# Mutating a nanobody against a Post-SET domain-containing protein

The target is a Post-SET domain-containing protein from Actinomycetota.

Target sequence: MEAGQDWERKAFACECSDPSCRELVEITPDEHDFVRRVPNRRVVRVGHADYENERVLMEEPGRFQVVERF

Starting nanobody, numbered sequentially rather than by an antibody scheme: QVQLVESVGGLVQPGDSLRLSCAASGPTSTLLSMAWFRQVPGKEREFVSHIDWLNDTEYADSVEGRFTISRDSAKRTVYLQMNTLAPEDTAAYYCAADTRPLDDPTKPEEYASWGQGTLVTVSS

A model of the two together, with the target as the first chain:
């Protein structure tokens, strides 16, 4: 299967701490499930991390960041 | 299914270091788990080390402090740096990987993809 990750991506709500955020992130369900299996981890739009309360674990440039609350 | 190819192992003396690599090819789905196992003839495959997509690592007690797992996502490659090798480390080393979230990444039966194995011999 060639480059299948693009068609496997789904839209999920950005999980940042801004209650007015309506942005989406594109991520595969398996990747999202992997992140969310740890309760204090979230997937956010790039630039939406709350650096006072979260650390960035990884970034897919232009797409999303995985964060972990302290 | 992802194909995994380990580097050539080697014959080394006690106290030596050796670095193994394992490169993934085929489908480009994200590797959520990557692991090293080893096997001595007559025994089951033994967990050595695991690294996940977010770079969390895990080691068997027998290798912790001596072995370091790492990965390069751009090259889809996982590495095992083995320091302070002892005769007890002699085994066939296998890399394993999976694109699904695993319940227990220390169990060999969880993994869908395996390398061919590479022999590491530490002289006694």
């Amino acid at each position: 299967m060639e480059a299948g990750q693009d068609w496997e991506r789904k839209a999920f709500a950005c999980e940042c701490s801004d209650p007015s955020c309506r942005e989406l992130v594109e991520i595969t369900p398996d990747e999202h499930d992997f992140v969310r299996r740890v309760p204090n981890r979230r997937v956010v739009r790039v630039g939406h991390a709350d650096y006072e309360n979260e650390r960035v674990l990884m970034e897919e440039p232009g797409r999303f960041q995985v964060v972990e609350r302290f | 299914q992802v194909q995994l190819v380990e580097s050539v192992g080697g014959l080394v003396q006690p106290g030596d270091s050796l670095r193994l690599s394992c490169a993934a090819s085929g489908p480009t789905s994200t590797l959520l788990s990557m692991a090293w196992f080893r096997q001595v003839p007559g025994k089951e495959r033994e967990f050595v080390s695991h690294i996940d997509w977010l770079n969390d690592t895990e080691y068997a007690d027998s290798v912790e402090g001596r072995f370091t797992i790492s990965r390069d996502s751009a090259k889809r490659t996982v590495y095992l740096q083995m320091n302070t090798l002892a005769p007890e480390d002699t085994a066939a080393y296998y890399c394993a990987a999976d694109t699904r979230p695993l319940d227990d990444p220390t169990k060999p039966e969880e993994y869908a993809s395996w390398g061919q194995g590479t022999l590491v011999t530490v002289s006694s």

All structures and binding effects here are predictions from modelled interfaces, not measurements.

## Round 1

The binder's Leu32, in CDR1, rests against Asp30 and Phe34 on a target helix. What does p.Leu32Trp do?

Predicted affinity is far lower, and the starting design remains the incumbent. No reliable binding pose emerges, perhaps because the bulky indole cannot fit where leucine sits.

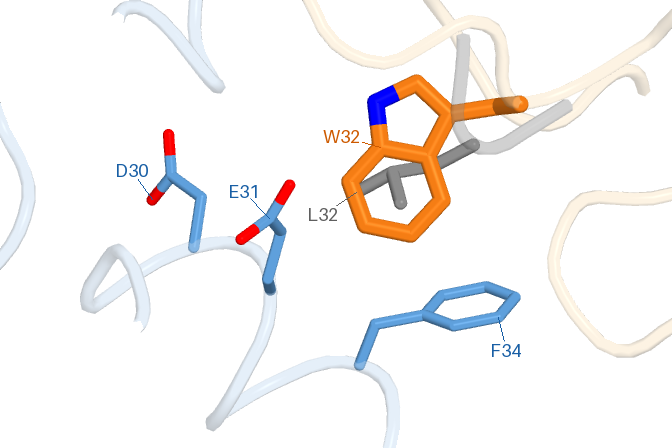
p.Leu32Trp near target Asp30, Glu31 and Phe34, with the old side chain gray, the new one orange and target residues blue. Only one of the repeated predictions is pictured each time, with dashes for its possible hydrogen bonds; the text counts only contacts that most of the models share.

## Round 2

Binder Ser29 grazes target Gln5 and Glu8, Leu32 meets target Asp30 and Phe34, and Pro101 in CDR3 lies against target Asp30, Asp33, Phe34 and Arg37. How do p.Ser29Asn, p.Leu32Pro and p.Pro101Asp fare together?

They give much lower predicted affinity and no dependable pose. Proline may distort CDR1, and aspartate may repel the target's acids, but neither effect is isolated.

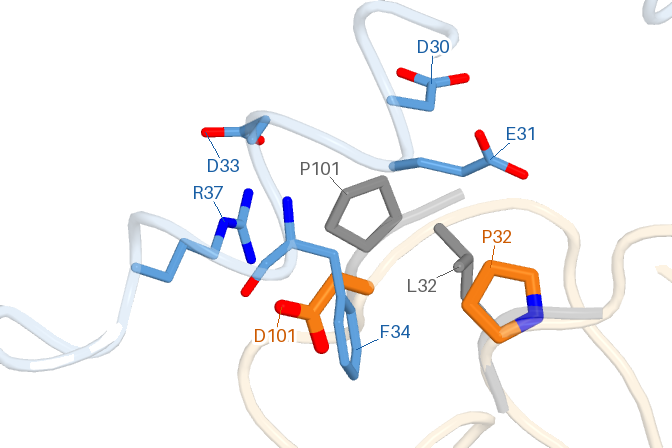
p.Pro101Asp and p.Leu32Pro, overlaid on the earlier pose, with target Asp30, Asp33, Phe34 and Arg37.

## Round 3

Binder Pro27 has no consistent target contact, while Pro101 sits on the target helix. What follows from p.Pro27Arg with p.Pro101Ile?

Predicted affinity is lower. The pose shifts, with Arg27 reaching target Trp7, Leu54 reaching target Val35, and Ile101 keeping only target Phe34 and Arg37. Leu32 leaves target Asp30, and target Arg37 loses its hydrogen bond to the Leu102 backbone and its salt bridge to Asp103. Removing either proline could alter a loop's shape.

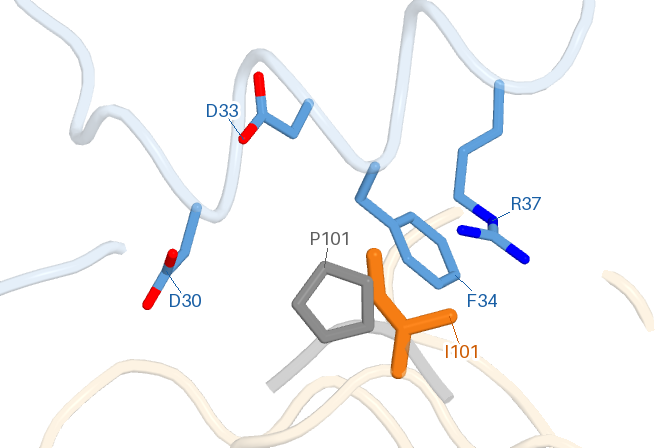
p.Pro101Ile beside target Asp30, Asp33, Phe34 and Arg37.

## Round 4

In CDR2, Leu54 nestles among target Phe34, Arg41, Met58 and Val66. What is the effect of p.Leu54His?

The variant has far lower predicted affinity and cannot be placed with confidence. A flat, polar ring probably suits this largely hydrophobic patch poorly.

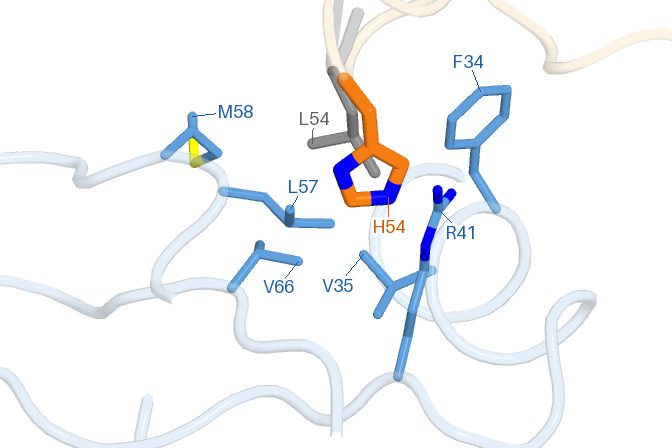
p.Leu54His, overlaid on the earlier pose, among target Phe34, Arg41, Met58 and Val66.

## Round 5

Binder Leu32 touches target Asp30 and Phe34, and the backbone of Leu102 hydrogen-bonds to target Arg37. What happens with p.Leu32Val and p.Leu102Tyr?

Predicted affinity falls sharply, and the pose is uncertain. Valine shortens one side chain while tyrosine enlarges another, and this round cannot separate them.

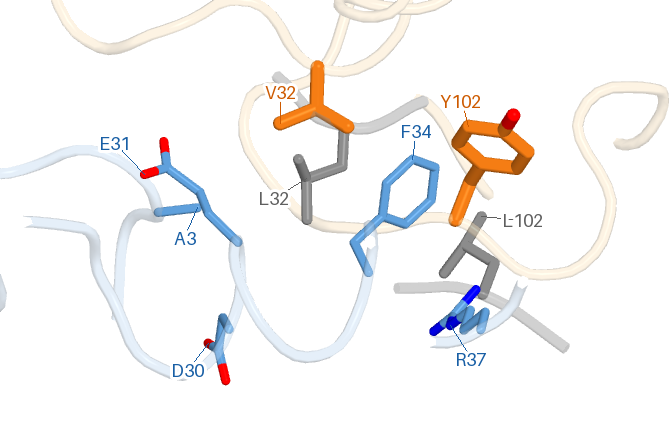
p.Leu32Val and p.Leu102Tyr with target Asp30, Phe34 and Arg37.

## Round 6

Binder Pro101 contacts target Asp30, Asp33, Phe34 and Arg37. How does p.Pro101Ser compare?

It lowers predicted affinity. Serine keeps target Phe34 and hydrogen-bonds to target Arg37, but that arginine's links to binder residues 102 and 103 vanish, as does Leu32's contact with target Asp30. Round 3 shows the same losses, suggesting that proline's rigid ring holds CDR3 in position.

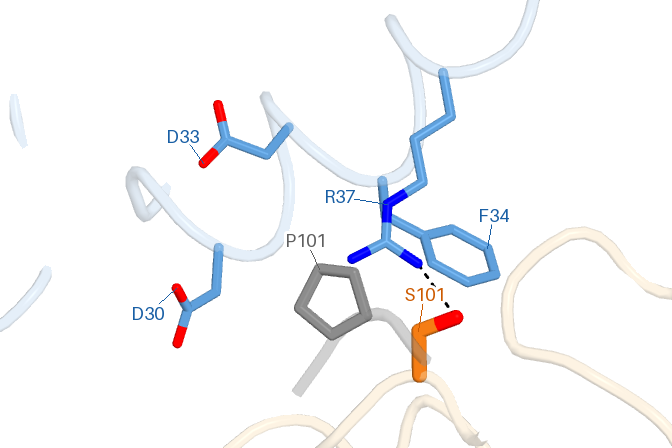
p.Pro101Ser beside target Asp30, Asp33, Phe34 and Arg37.

## Round 7

Binder Ser29 skims target Gln5 and Glu8, Arg100 skims target Asp30, and Leu102 bonds through its backbone to target Arg37. What comes of p.Ser29Tyr, p.Arg100Tyr and p.Leu102Tyr?

The result is lower predicted affinity. In a shifted pose, Tyr29 meets target Trp7, but the other tyrosines only brush the target. Pro101 leaves target Asp30, and Asp103 loses its salt bridge to target Arg37. The added bulk may displace CDR3.

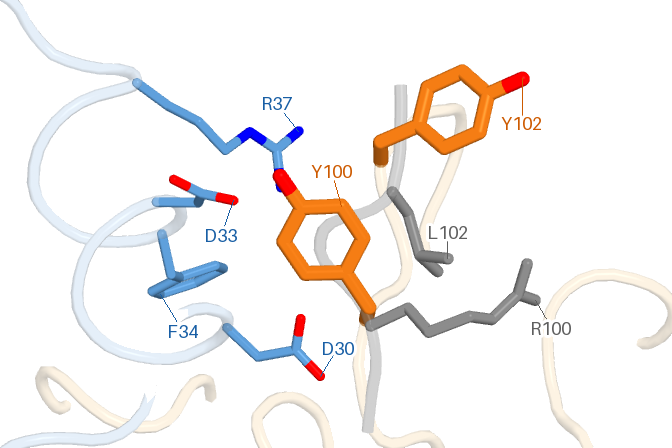
p.Arg100Tyr and p.Leu102Tyr near target Asp30, Asp33, Phe34 and Arg37.

## Round 8

Binder Leu32 leans on target Asp30 and Phe34. What does p.Leu32Val do alone?

Predicted affinity is far lower, with no trustworthy pose, so this mutation could by itself account for round 5. Valine branches close to the backbone and probably lacks the reach needed here.

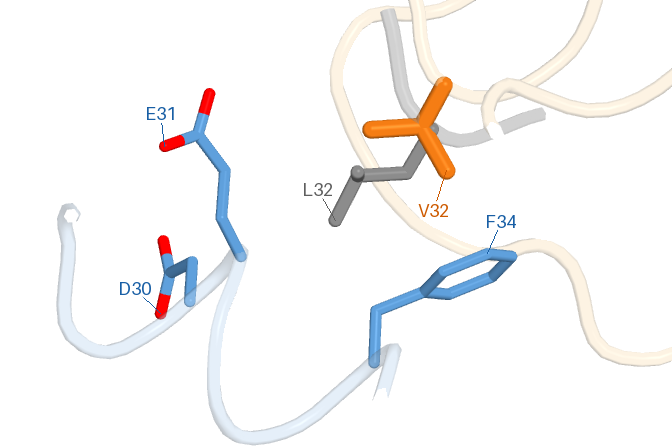
p.Leu32Val beside target Asp30, Glu31 and Phe34.

## Round 9

Binder Thr28 lightly touches the target's N-terminus, Thr30 lies against and hydrogen-bonds to target Glu31, and Leu32 meets target Asp30 and Phe34. How does CDR1 respond to p.Thr28Gly, p.Thr30Pro and p.Leu32Pro?

Predicted affinity drops steeply, and no clear pose forms. Proline cannot donate threonine's hydrogen bond, and any of these mutations could reshape the loop.

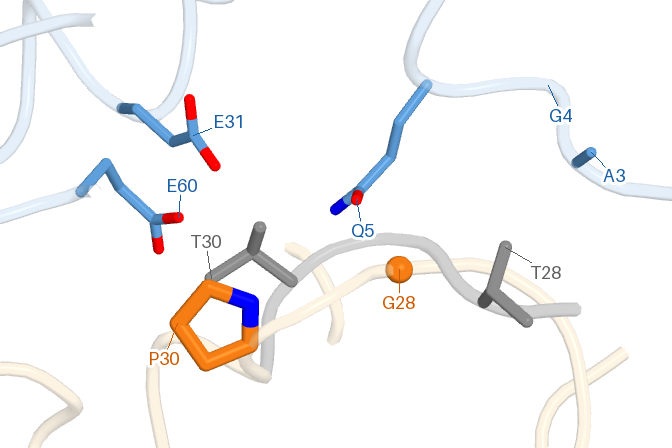
p.Thr30Pro and p.Thr28Gly, overlaid on the earlier pose, near target Ala3, Gly4, Gln5 and Glu31.

## Round 10

Binder Ser29 brushes target Gln5 and Glu8, Leu32 contacts target Asp30 and Phe34, and Leu102 hydrogen-bonds to target Arg37. What results from p.Ser29Asp, p.Leu32Ala and p.Leu102Gln?

This combination has much lower predicted affinity and an unresolved pose. Shortening residue 32 is a plausible cause given round 8, though the other mutations may contribute.

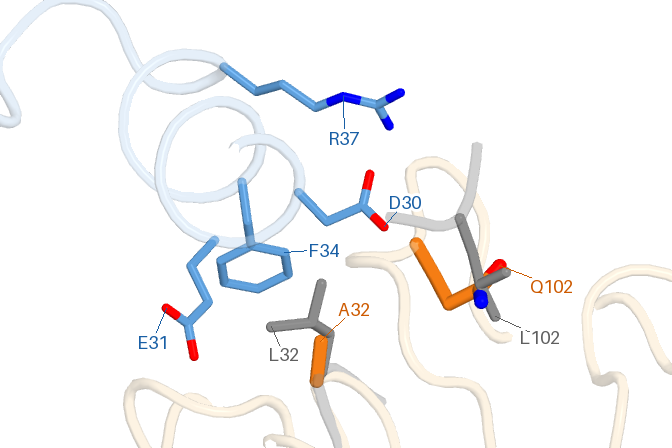
p.Leu32Ala and p.Leu102Gln, overlaid on the earlier pose, with target Asp30, Phe34 and Arg37.

## Round 11

With Leu32 against target Asp30 and Phe34, and Leu102 bonded to target Arg37, what do p.Leu32Met and p.Leu102Gly change?

Predicted affinity is about the same, and the incumbent stays. Met32 keeps leucine's contacts and adds target Glu31, probably because it is similar in size and flexible. Trp53 and Leu54 reach target Val35, and Asn55 hydrogen-bonds to the backbone of target Leu57. These gains may offset the losses: Gly102 disengages, Pro101 leaves target Asp30, and Asp103's salt bridge breaks.

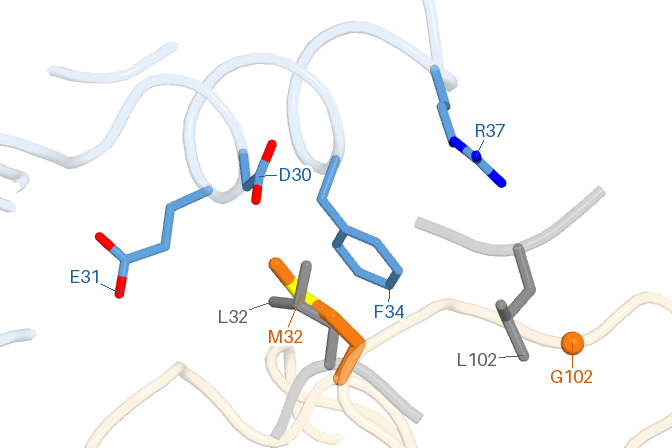
p.Leu32Met and p.Leu102Gly with target Asp30, Glu31, Phe34 and Arg37.

## Round 12

Binder Ser29 has faint contact with target Gln5 and Glu8, as does Arg100 with target Asp30, while Leu102 hydrogen-bonds to target Arg37. How do p.Ser29Gln, p.Arg100Lys and p.Leu102Ile fare?

Predicted affinity is higher, and this variant becomes the incumbent. Gln29 settles against target Trp7, and Lys100 lies against target Asp30, forming a salt bridge. Ile102 only grazes target Arg37, and Pro101 leaves target Asp30. The new contacts plausibly outweigh these losses, although no single mutation can take the credit.

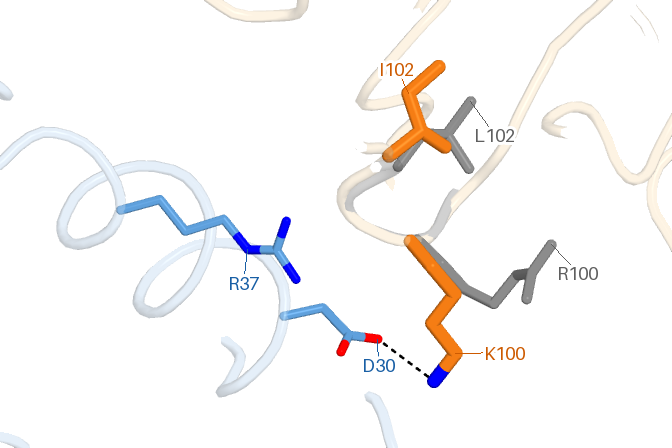
p.Arg100Lys and p.Leu102Ile beside target Asp30 and Arg37.

## Round 13

In CDR2, Asp52 rests against target Phe34. What does removing its charge with p.Asp52Asn do?

Predicted affinity comes out lower, so the round 12 design stays. Asn52 still touches target Phe34, while Pro101 loses target Asp33. The local contacts offer little explanation.

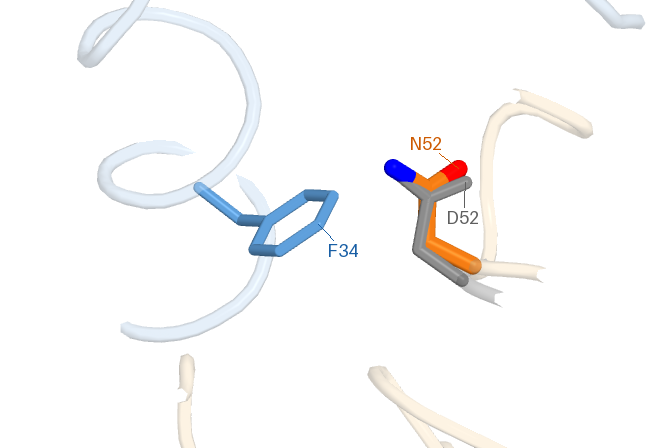
p.Asp52Asn beside target Phe34.

## Round 14

Binder Thr30 hydrogen-bonds to target Glu31, Leu54 sits among target Phe34, Arg41, Met58 and Val66, and Pro101 meets target Asp33, Phe34 and Arg37. What follows from p.Thr30Asn, p.Leu54Ala and p.Pro101Met?

Far lower predicted affinity follows, without a credible pose. Alanine may leave the hydrophobic patch unfilled and methionine may loosen CDR3, but the effects are confounded.

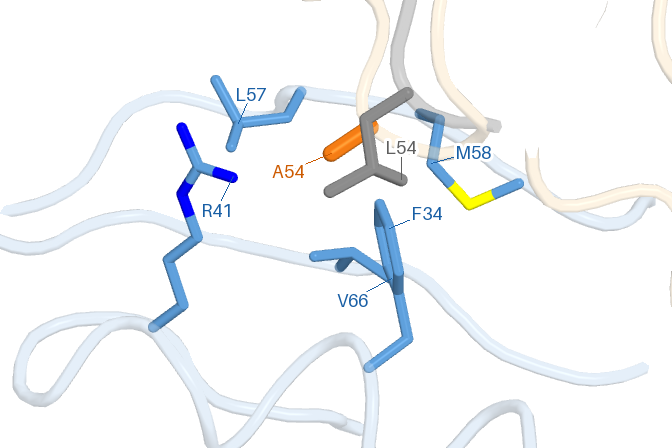
p.Leu54Ala among target Phe34, Arg41, Met58 and Val66.

## Round 15

Binder Asn55 makes no lasting target contact, and Asp56 forms a salt bridge with Arg41 on a target strand. What about p.Asn55Leu with p.Asp56Glu?

The pair gives higher predicted affinity and becomes the incumbent. Glu56 keeps the salt bridge, and Leu55 has no regular partner. Glutamate's extra length may improve the geometry, but the contacts do not reveal which mutation helps.

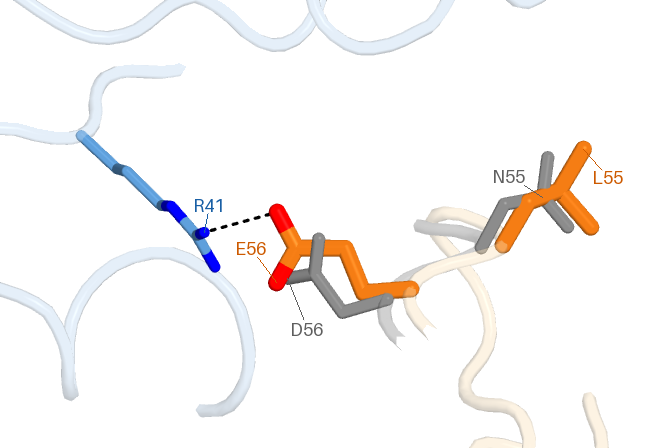
p.Asp56Glu and p.Asn55Leu near target Arg41.

## Round 16

Binder Leu32 now touches target Asp30, Glu31 and Phe34, Leu54 touches target Phe34, Met58 and Val66, and Asp103 pairs with target Arg37. What do p.Leu32Ala, p.Leu54Lys and p.Asp103Thr do?

Predicted affinity is much lower, and the model finds no convincing pose. Lost packing, a charge in the hydrophobic patch and a missing salt bridge could each contribute.

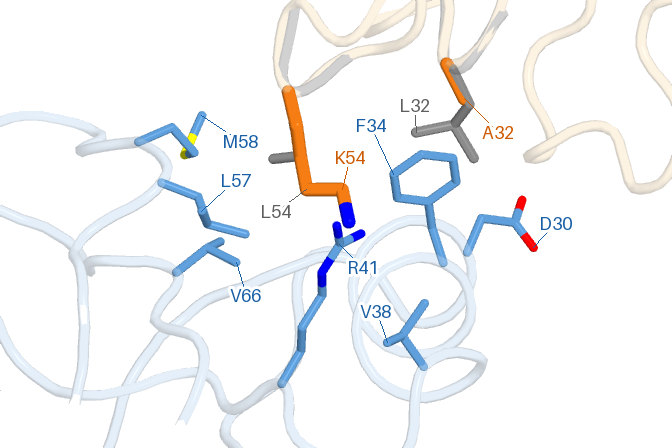
p.Leu54Lys and p.Leu32Ala, overlaid on the earlier pose, with target Asp30, Phe34, Met58 and Val66.

## Round 17

Binder Asp52 still lies against target Phe34. How does p.Asp52Asn fare in the incumbent carrying Leu55 and Glu56?

Here predicted affinity is higher, and the mutation is carried forward. Asn52 keeps the same contact, so contacts do not explain the reversal from round 13. The changed CDR2 neighbours may matter, or the difference may reflect variability in the predictions.

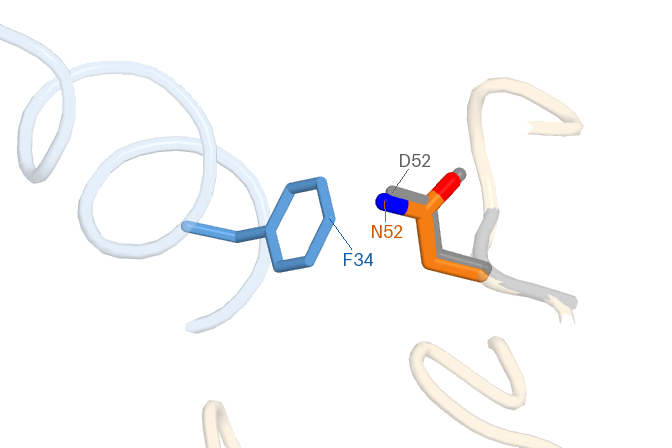
p.Asp52Asn next to target Phe34.

## Round 18

Binder Leu54 lies against target Phe34, Met58 and Val66, and Lys100 pairs with target Asp30. What is the effect of p.Leu54Phe with p.Lys100Leu?

They sharply lower predicted affinity and leave the pose in doubt. Phenylalanine may be too bulky for the patch, and leucine cannot form the salt bridge. Either could be responsible.

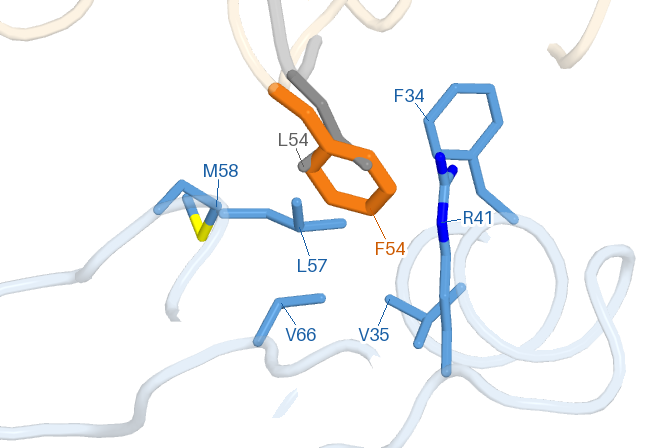
p.Leu54Phe among target Phe34, Val35, Met58 and Val66.

## Round 19

Binder Asn52 touches target Phe34. What does p.Asn52Leu do?

Predicted affinity is far lower. Leu52 loses steady contact with the target, Leu32 leaves target Asp30 and Glu31, and Lys100's salt bridge breaks. Gln29 gains a hydrogen bond to target Asp30, Trp53 reaches target Val35, and Leu55 reaches target Met58, but these do not compensate. A small polar residue at 52 may support the arrangement of the loops.

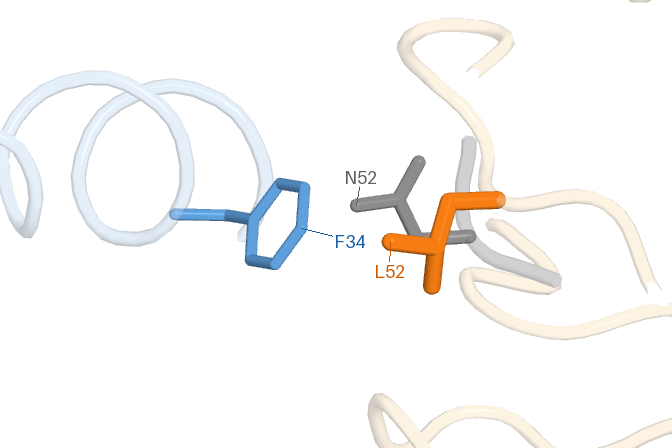
p.Asn52Leu beside target Phe34.

## What this target wants

The best design comes from round 17 and carries p.Ser29Gln, p.Asp52Asn, p.Asn55Leu, p.Asp56Glu, p.Arg100Lys and p.Leu102Ile. Its interface is confidently modelled, and its predicted affinity is far higher than that of the starting design.

Final nanobody: QVQLVESVGGLVQPGDSLRLSCAASGPTQTLLSMAWFRQVPGKEREFVSHINWLLETEYADSVEGRFTISRDSAKRTVYLQMNTLAPEDTAAYYCAADTKPIDDPTKPEEYASWGQGTLVTVSS

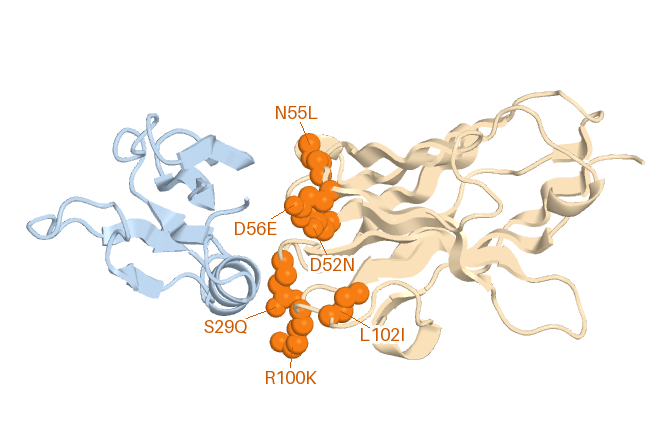
The final complex, with the target pale blue, the binder pale orange and side chains that differ from the start shown as orange spheres.

The predictions favor a close fit around target Phe34, made by binder residues 32, 52, 53, 54 and 101. They favor leucine at 32, where methionine appears tolerable, leucine at 54, and proline at 101. Position 52 suits a small polar residue, with asparagine preferred only alongside Leu55 and Glu56. Binder Trp53 spans target Glu31, Phe34, Met58 and Phe64, but is never mutated, so its importance is inferred.

Around this core, the favored design matches the target's charges: Lys100 pairs with target Asp30, Glu56 with target Arg41, and Asp103 with target Arg37. Thr30 hydrogen-bonds to target Glu31, and Gln29 rests on target Trp7. None of these positions is tested alone.

The predictions argue against much larger or shorter side chains at 32, histidine at 54, leucine at 52, and replacing Pro101. Other substitutions at 54 and new prolines in CDR1 also fare badly, though they appear only in combinations.